# Side-chain preferences of a minibinder against EutM

EutM is a shell protein of the bacterial microcompartment in which ethanolamine is broken down. The site considered here is a largely hydrophobic surface where a helix lies beside a β-strand.

Target sequence: MKDALGFIETRGWVSMVGAIDAMAKTAQVEFLGWQQVGGGLVTGVVRGDVASVQAAVSVGAQAAERLGELIAAHVIPKPDPGMLAILPLQDVPSS

Starting minibinder, 89 residues: SDEARAKARAKVIRRLWIQAKAVIEEPGGDGDEELADLFELLAPIFLRDRKHLRQQIRELLPHAREAARQPGLSPDVRRRIRAVVRALQ

Folding the sequences together gives this model.
């Protein structure tokens, strides 16, 4: 597997929306999904080649910080192949 | 190419709208300010790419109208959401 993973975590949905919009405008990445983890925290995950993911996470983190509270941002350049299967990502609601 | 990039961005934004819609539709909470913030952010994102997001603009408008009618909103929050409704019309 050659794809990198990018993670952005925010407090609140507004920061997350802004981060995703900025990422989509800047780089060719695939949005895998998001998870609400409680306490108002939201984590979003993107996938793509390492350079695209690094660029996307950088601008997404800046956008999130401008719009609200950025909690975390990081890139996994070479994720374990099984990582995607265990990520608790949800599109809006499966039920 | 520029068009391929625009289509890819629109695809991400359409998926984001599906998730945002569920948040908007969730009853209750003290998220009045966040709701107004969300509409104020989504509207220009959608309107900036009317070519690829026309359907999402059409969906956003009735959600904003319904939100603006909710009882218990502070006057400021209601005013902010009504301004979004006007921008989308």
């Amino acid at each position: 597997m050659k794809d990198a993973l990018g993670f952005i975590e925010t407090r609140g949905w507004v920061s997350m929306v802004g981060a995703i919009d900025a990422m989509a405008k800047t780089a060719q990445v695939e949005f895998l999904g998001w998870q609400q983890v409680g306490g108002g925290l939201v984590t979003g995950v993107v996938r793509g080649d390492v350079a695209s993911v690094q660029a996307a996470v950088s601008v997404g983190a800046q956008a999130a910080e401008r719009l609200g509270e950025l909690i975390a941002a990081h890139v996994i350049p070479k994720p374990d192949p099984g990582m995607l299967a265990i990520l608790p990502l949800q599109d809006v609601p499966s039920s | 190419s520029d068009e391929a990039r625009a289509k890819a961005r629109a695809k991400v934004i359409r998926r984001l709208w599906i998730q945002a819609k569920a948040v908007i539709e969730e009853p209750g909470g003290d998220g009045d300010e966040e709701l107004a913030d969300l509409f104020e952010l989504l509207a220009p994102i959608f309107l900036r790419d009317r070519k690829h997001l026309r359907q999402q603009i059409r969906e956003l408008l009735p959600h904003a109208r319904e939100a603006a009618r909710q009882p218990g909103l502070s006057p400021d929050v209601r005013r902010r959401i009504r301004a979004v409704v006007r921008a989308l019309q």

The target's helix presents Trp13, Val14, Val17, Ile20 and Ala24, along with the charged Asp21 and Lys25, while its strand contributes Phe31, Leu32 and Trp34. The binder covers this surface with its first two helices. All structures and effects on binding are computed rather than measured. Each round edits the running best, initially the starting design, and is compared with it.

## Round 1

Three binder edits come together: valine 12 to phenylalanine, leucine 16 to tyrosine and leucine 42 to methionine. In the first helix, Val12 contacts target Ala24 and Leu16 contacts target Val17 and Ile20; in the second, Leu42 grazes Val17. Predicted affinity falls sharply. No reliable complex emerges, perhaps because the rings crowd the target helix, although no single edit can be blamed.

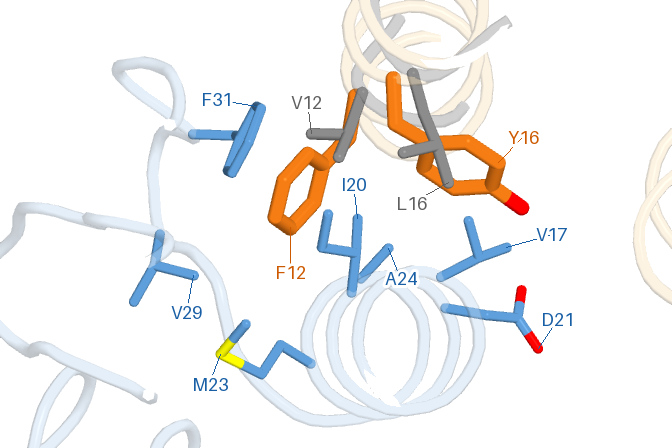
Valine 12 to phenylalanine and leucine 16 to tyrosine, with old side chains gray, new ones orange, and target residues including Val17, Ile20 and Ala24 blue. Dashes in these pictures mark polar contacts in a single prediction; only those that persist from model to model count as bonds in the text.

## Round 2

The edit is arginine 15 to tyrosine. This first-helix arginine lies against target Phe31 and hydrogen-bonds to the backbone of Phe31 and Leu32. The change is predicted to be severely damaging, and the binder's placement becomes uncertain. Tyrosine probably cannot replace a flexible, positively charged group beside the strand.

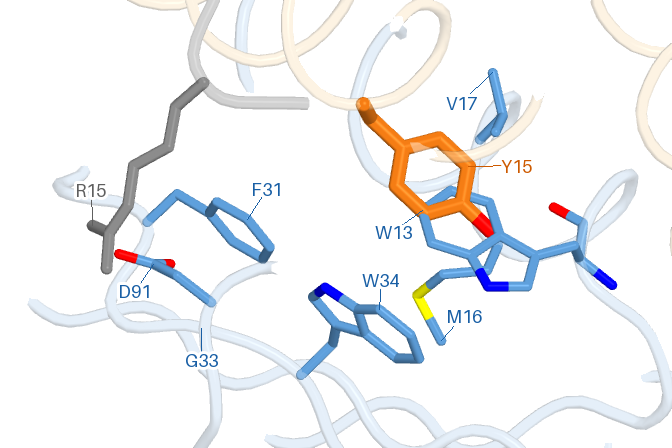
Arginine 15 to tyrosine, overlaid on the earlier pose near target Phe31 and Trp34.

## Round 3

Leucine 42 to phenylalanine enlarges a binder residue that only just reaches target Val17. This is predicted to impair binding. No dependable arrangement is found, and the marginal original contact does little to explain the loss.

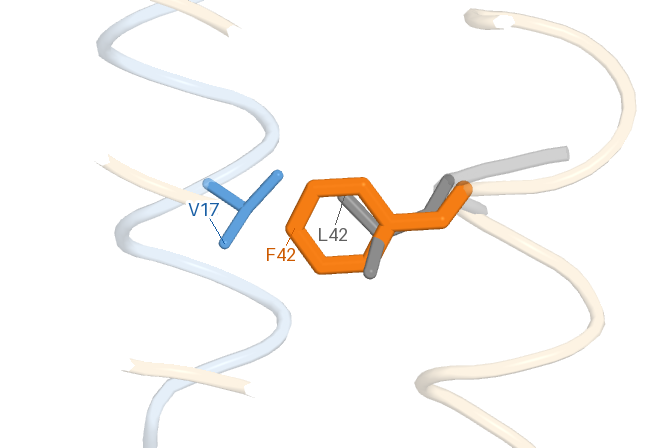
Leucine 42 to phenylalanine beside target Val17.

## Round 4

Arginine 15 to leucine revisits the binder's link to target Phe31 and Leu32. Predicted affinity drops steeply, leaving no well-defined complex. Leucine's side chain has neither charge nor hydrogen-bond donors, suggesting that hydrophobic contact alone is insufficient here.

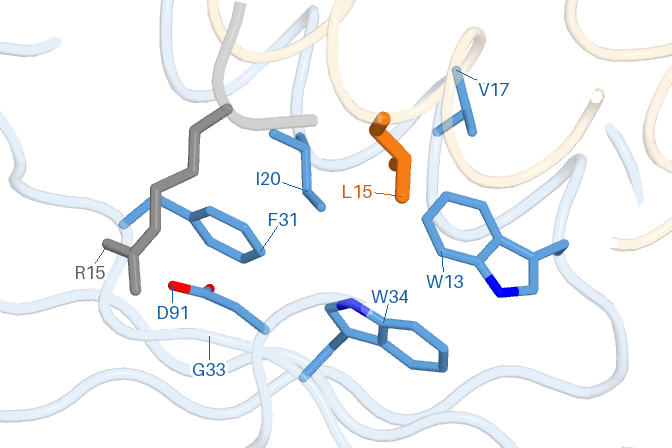
Arginine 15 to leucine, overlaid on the earlier pose near target Phe31 and Gly33.

## Round 5

Valine 23 to tyrosine alters a residue late in the first helix that rests on target Trp13. The edit is predicted to be deleterious. The variant cannot be placed reliably; there may be too little room for another ring beside the tryptophan.

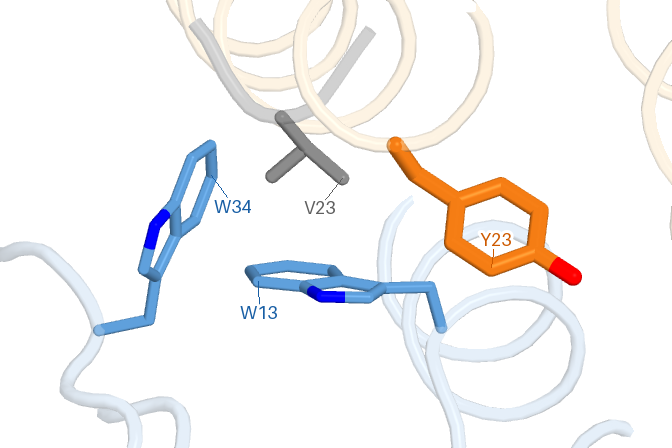
Valine 23 to tyrosine with target Trp13 and Trp34.

## Round 6

Leucine 16 to methionine changes the binder residue lying over target Val17 and Ile20. It is predicted to boost binding greatly, and the variant becomes the running best. Methionine keeps both contacts and reaches target Phe31 and Trp34, while binder Gln19 gains a hydrogen bond to the Trp34 backbone. The longer, unbranched chain plausibly fits better between helix and strand.

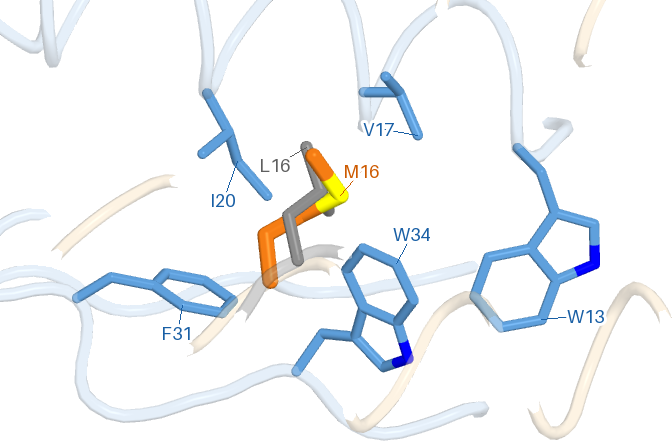
Leucine 16 to methionine among target Val17, Ile20, Phe31 and Trp34.

## Round 7

Lysine 11 to histidine affects a first-helix position with no persistent target contact. Predicted affinity falls. Histidine makes no lasting contact either, so the interface offers no explanation.

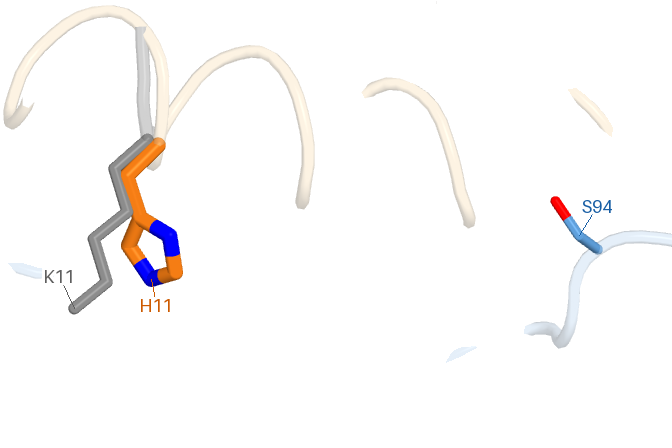
Lysine 11 to histidine, shown with target Ser94.

## Round 8

Glutamine 19 to methionine replaces a first-helix residue that touches target Gly33, Trp34 and Val92 and hydrogen-bonds to the Trp34 backbone. Predicted affinity rises, and the edit is carried forward. Met19 nestles against the target's Trp13, Met16, Ile20 and Trp34. Burying this hydrophobic patch appears to outweigh losing the hydrogen bond, as well as the contacts of binder Met16 with Phe31 and Trp34 and of binder Ala20 with Trp34.

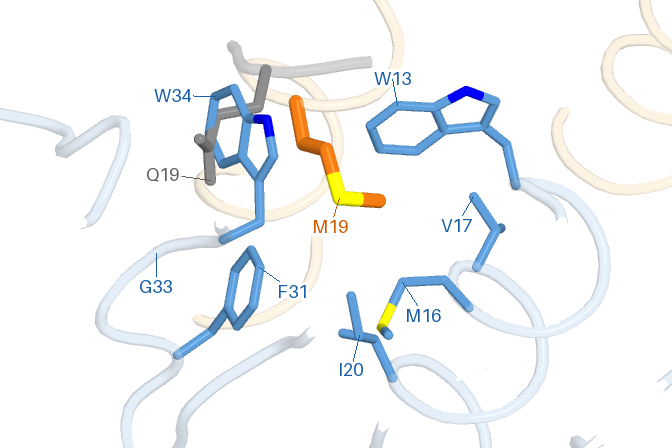
Glutamine 19 to methionine among target Trp13, Met16, Ile20 and Trp34.

## Round 9

Leucine 38 to arginine changes a second-helix contact with target Val17. The result is predicted to be strongly deleterious, with no trustworthy bound structure. A likely cause is the cost of burying a charge against a nonpolar surface.

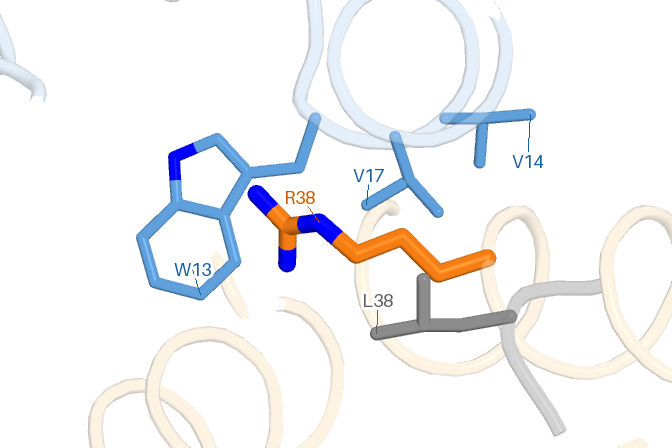
Leucine 38 to arginine near target Trp13, Val14 and Val17.

## Round 10

Methionine 16 to alanine shortens the binder side chain covering target Val17 and Ile20. This is predicted to diminish binding substantially. Alanine retains only Ile20, and binder Glu34 no longer leans on target Trp13. The position seems to need enough length to fill the space over the target helix.

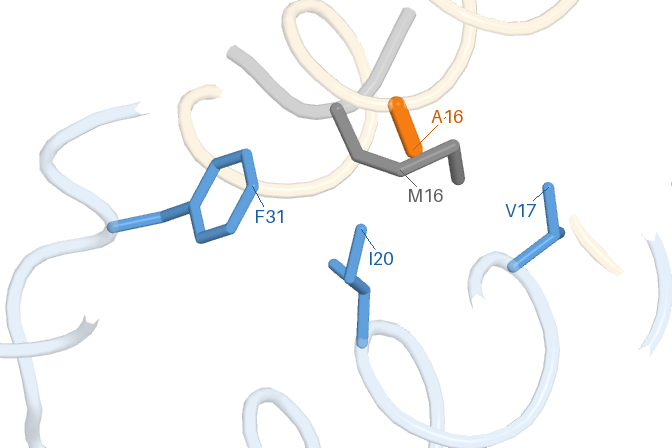
Methionine 16 to alanine with target Val17, Ile20 and Phe31.

## Round 11

This round combines arginine 15 to lysine, isoleucine 18 to proline and valine 23 to alanine. Besides its strand contacts, binder Arg15 now touches target Val92 and forms a salt bridge with Asp91. Binder Ile18 skims target Trp34 and Val92, and Val23 meets Trp13. The combination is predicted to be neutral and is not retained.

Lys15 stays against target Phe31 and pairs with Glu30, Pro18 contacts target Trp34 and Asp91, and Ala23 keeps Trp13. Elsewhere, binder Met16 regains target Phe31 while Leu38 loses Val17, among other shifts. Gains and losses may cancel, with lysine perhaps preserving part of arginine's role.

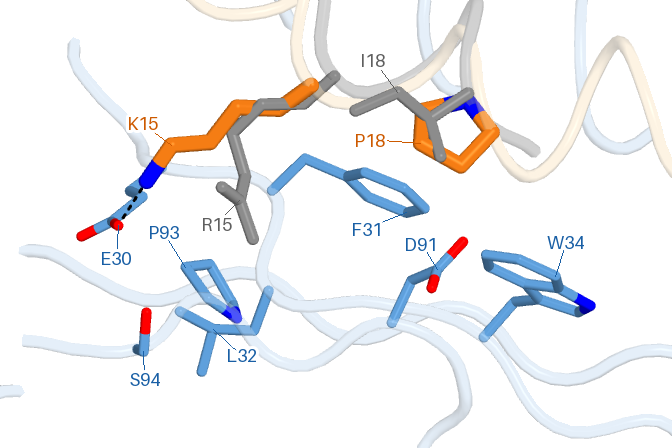
Arginine 15 to lysine and isoleucine 18 to proline near target Glu30, Phe31, Trp34 and Asp91.

## Round 12

The edits are isoleucine 13 to arginine, arginine 15 to isoleucine and leucine 42 to aspartate. Binder Ile13 touches target Asp21 and Ala24, Arg15 holds the strand and Asp91, and Leu42 brushes Val17. Predicted affinity falls a long way, and no credible complex forms. Removing Arg15 could suffice, judging from earlier rounds, but the charges at 13 and 42 may contribute.

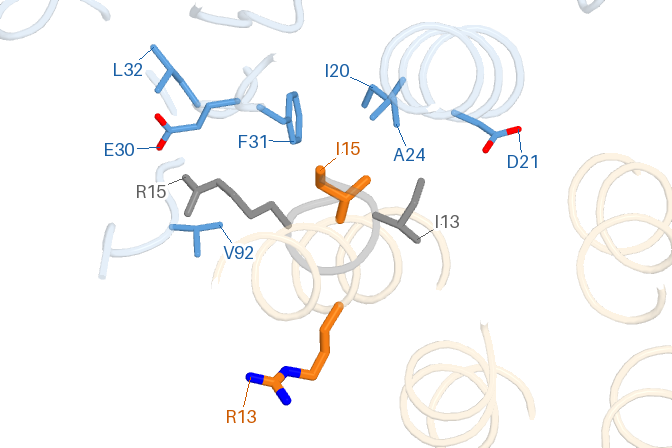
Arginine 15 to isoleucine and isoleucine 13 to arginine, overlaid on the earlier pose near target Asp21, Ala24 and Phe31.

## Round 13

Valine 23 to alanine, now alone, trims the binder's contact with target Trp13. It is predicted to be tolerated, with essentially no change, and the running best stands. Alanine still touches the ring, so valine's extra methyl groups appear dispensable.

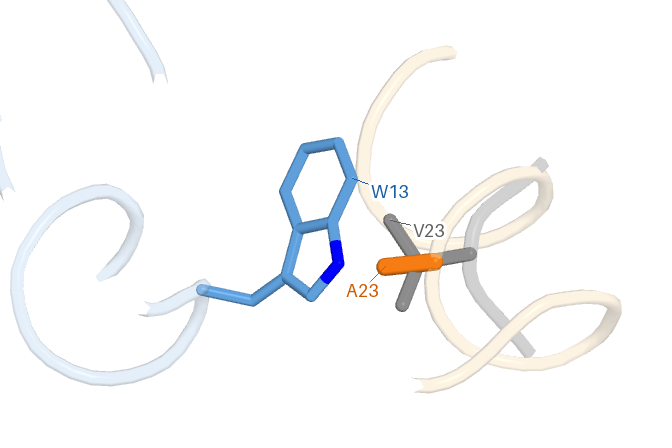
Valine 23 to alanine beside target Trp13.

## Round 14

Glutamate 26 to threonine alters a binder loop residue lacking a stable target partner. Predicted affinity holds about level, and the edit is set aside. Threonine likewise finds no partner, consistent with a side chain that matters little to the interface.

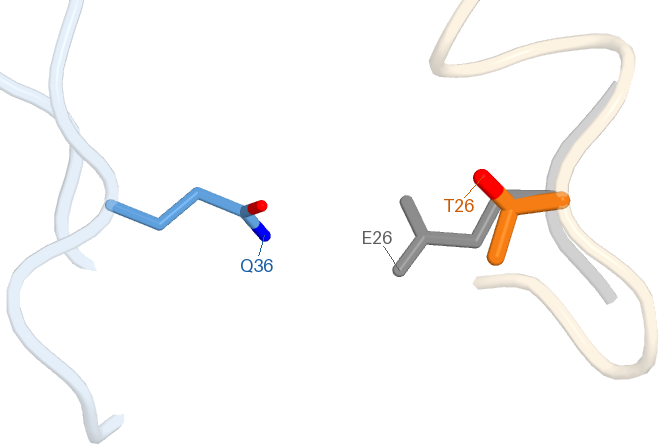
Glutamate 26 to threonine, shown with target Gln36.

## Round 15

Methionine 19 to phenylalanine accompanies valine 23 to methionine and leucine 41 to methionine. Binder Met19 occupies the patch between target Trp13 and Trp34, Val23 touches Trp13, and Leu41 covers target Val14 and Val17. Together they are predicted to impair binding severely.

Phe19 keeps Trp34 but exchanges the target's Trp13, Met16 and Ile20 for Phe31, Gly33, Gln90 and Val92. Both new methionines retain their predecessors' partners, while binder Ile13 loses target Asp21. Withdrawal of residue 19 from the target helix is a plausible cause, though that edit is not tested alone.

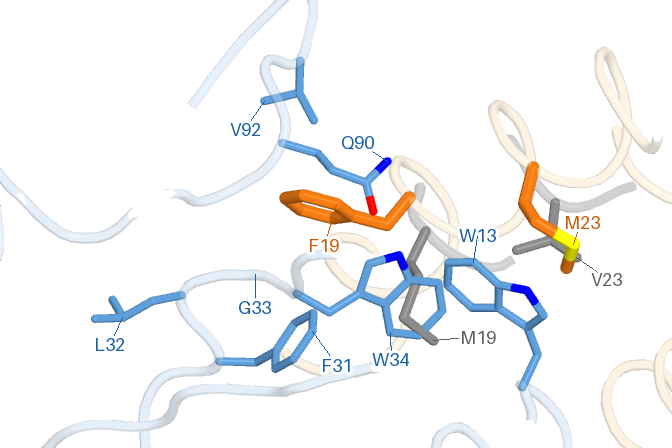
Methionine 19 to phenylalanine and valine 23 to methionine with target Trp13, Phe31, Trp34 and Val92.

## Round 16

Arginine 15 to leucine joins alanine 22 to phenylalanine and arginine 48 to tyrosine. Binder Arg15 engages the strand, Ala22 lightly meets target Trp34, and Arg48 forms a salt bridge with target Asp21 near the like-charged Lys25. The set is predicted to be highly damaging, and the bound geometry is unresolved. Leucine 15 fares similarly alone in round 4, so little can be inferred about the other edits.

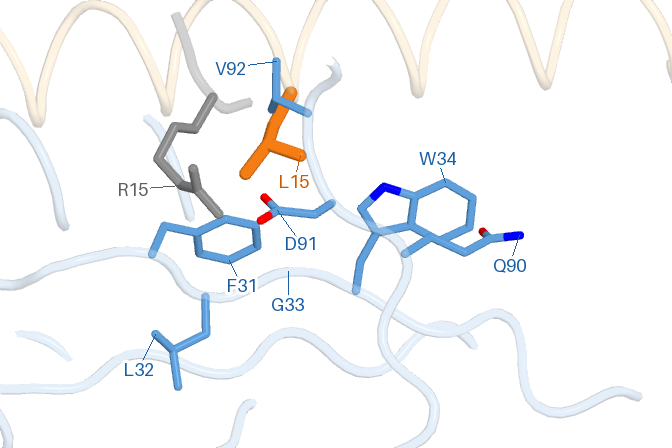
Arginine 15 to leucine near target Phe31, Leu32 and Asp91.

## Round 17

The edits are valine 23 to alanine, glycine 29 to methionine and aspartate 30 to leucine. Binder Val23 touches target Trp13, whereas the two loop residues have no consistent target contact. The combination is predicted to improve binding and becomes the running best. All three new side chains contact Trp13, while binder Glu34 stops resting against it. Since alanine 23 alone is neutral, the gain probably comes from the loop enclosing the tryptophan, though its two edits cannot be separated.

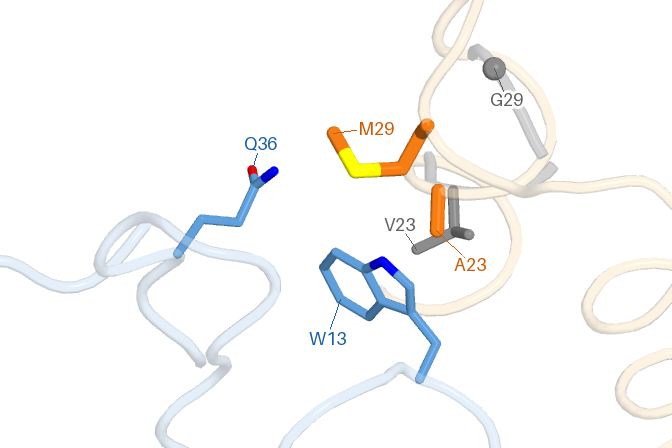
Valine 23 to alanine and glycine 29 to methionine with target Trp13 and Gln36.

## The best design and what EutM favors

The round 17 variant is the best overall, with predicted affinity far above that of the start. It carries Met16, Met19, Ala23, Met29 and Leu30.

Final sequence: SDEARAKARAKVIRRMWIMAKAAIEEPGMLGDEELADLFELLAPIFLRDRKHLRQQIRELLPHAREAARQPGLSPDVRRRIRAVVRALQ

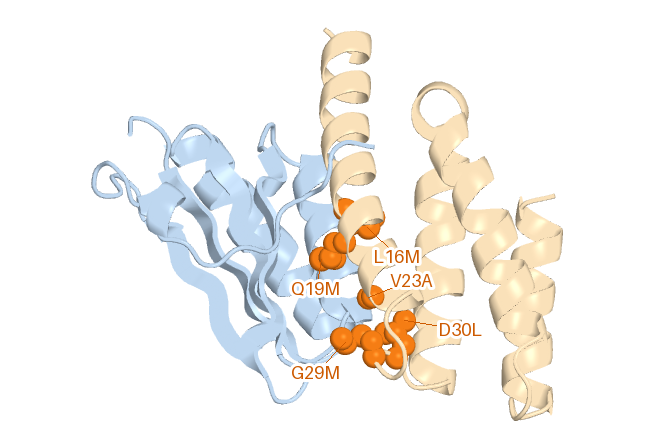
The final complex, with the target pale blue, the binder pale orange and side chains that differ from the start as orange spheres.

The predictions favor flexible hydrophobic side chains at the center of the interface: methionine at binder position 16 over target Val17 and Ile20, and at 19 between target Trp13 and Trp34. Around Trp13, they favor a small residue at 23 and a hydrophobic loop at 29 and 30. Position 15 appears to need a long, positively charged side chain beside the strand, either arginine or possibly lysine. On the second helix, leucines 38 and 41 remain over target Val14 and Val17.

The predictions argue against leucine or tyrosine at binder position 15, alanine at 16, arginine at 38, histidine at 11, and aromatic rings at 23 or 42. Rings at 12, 16 and 19 are also suspect, although that evidence comes only from combined edits.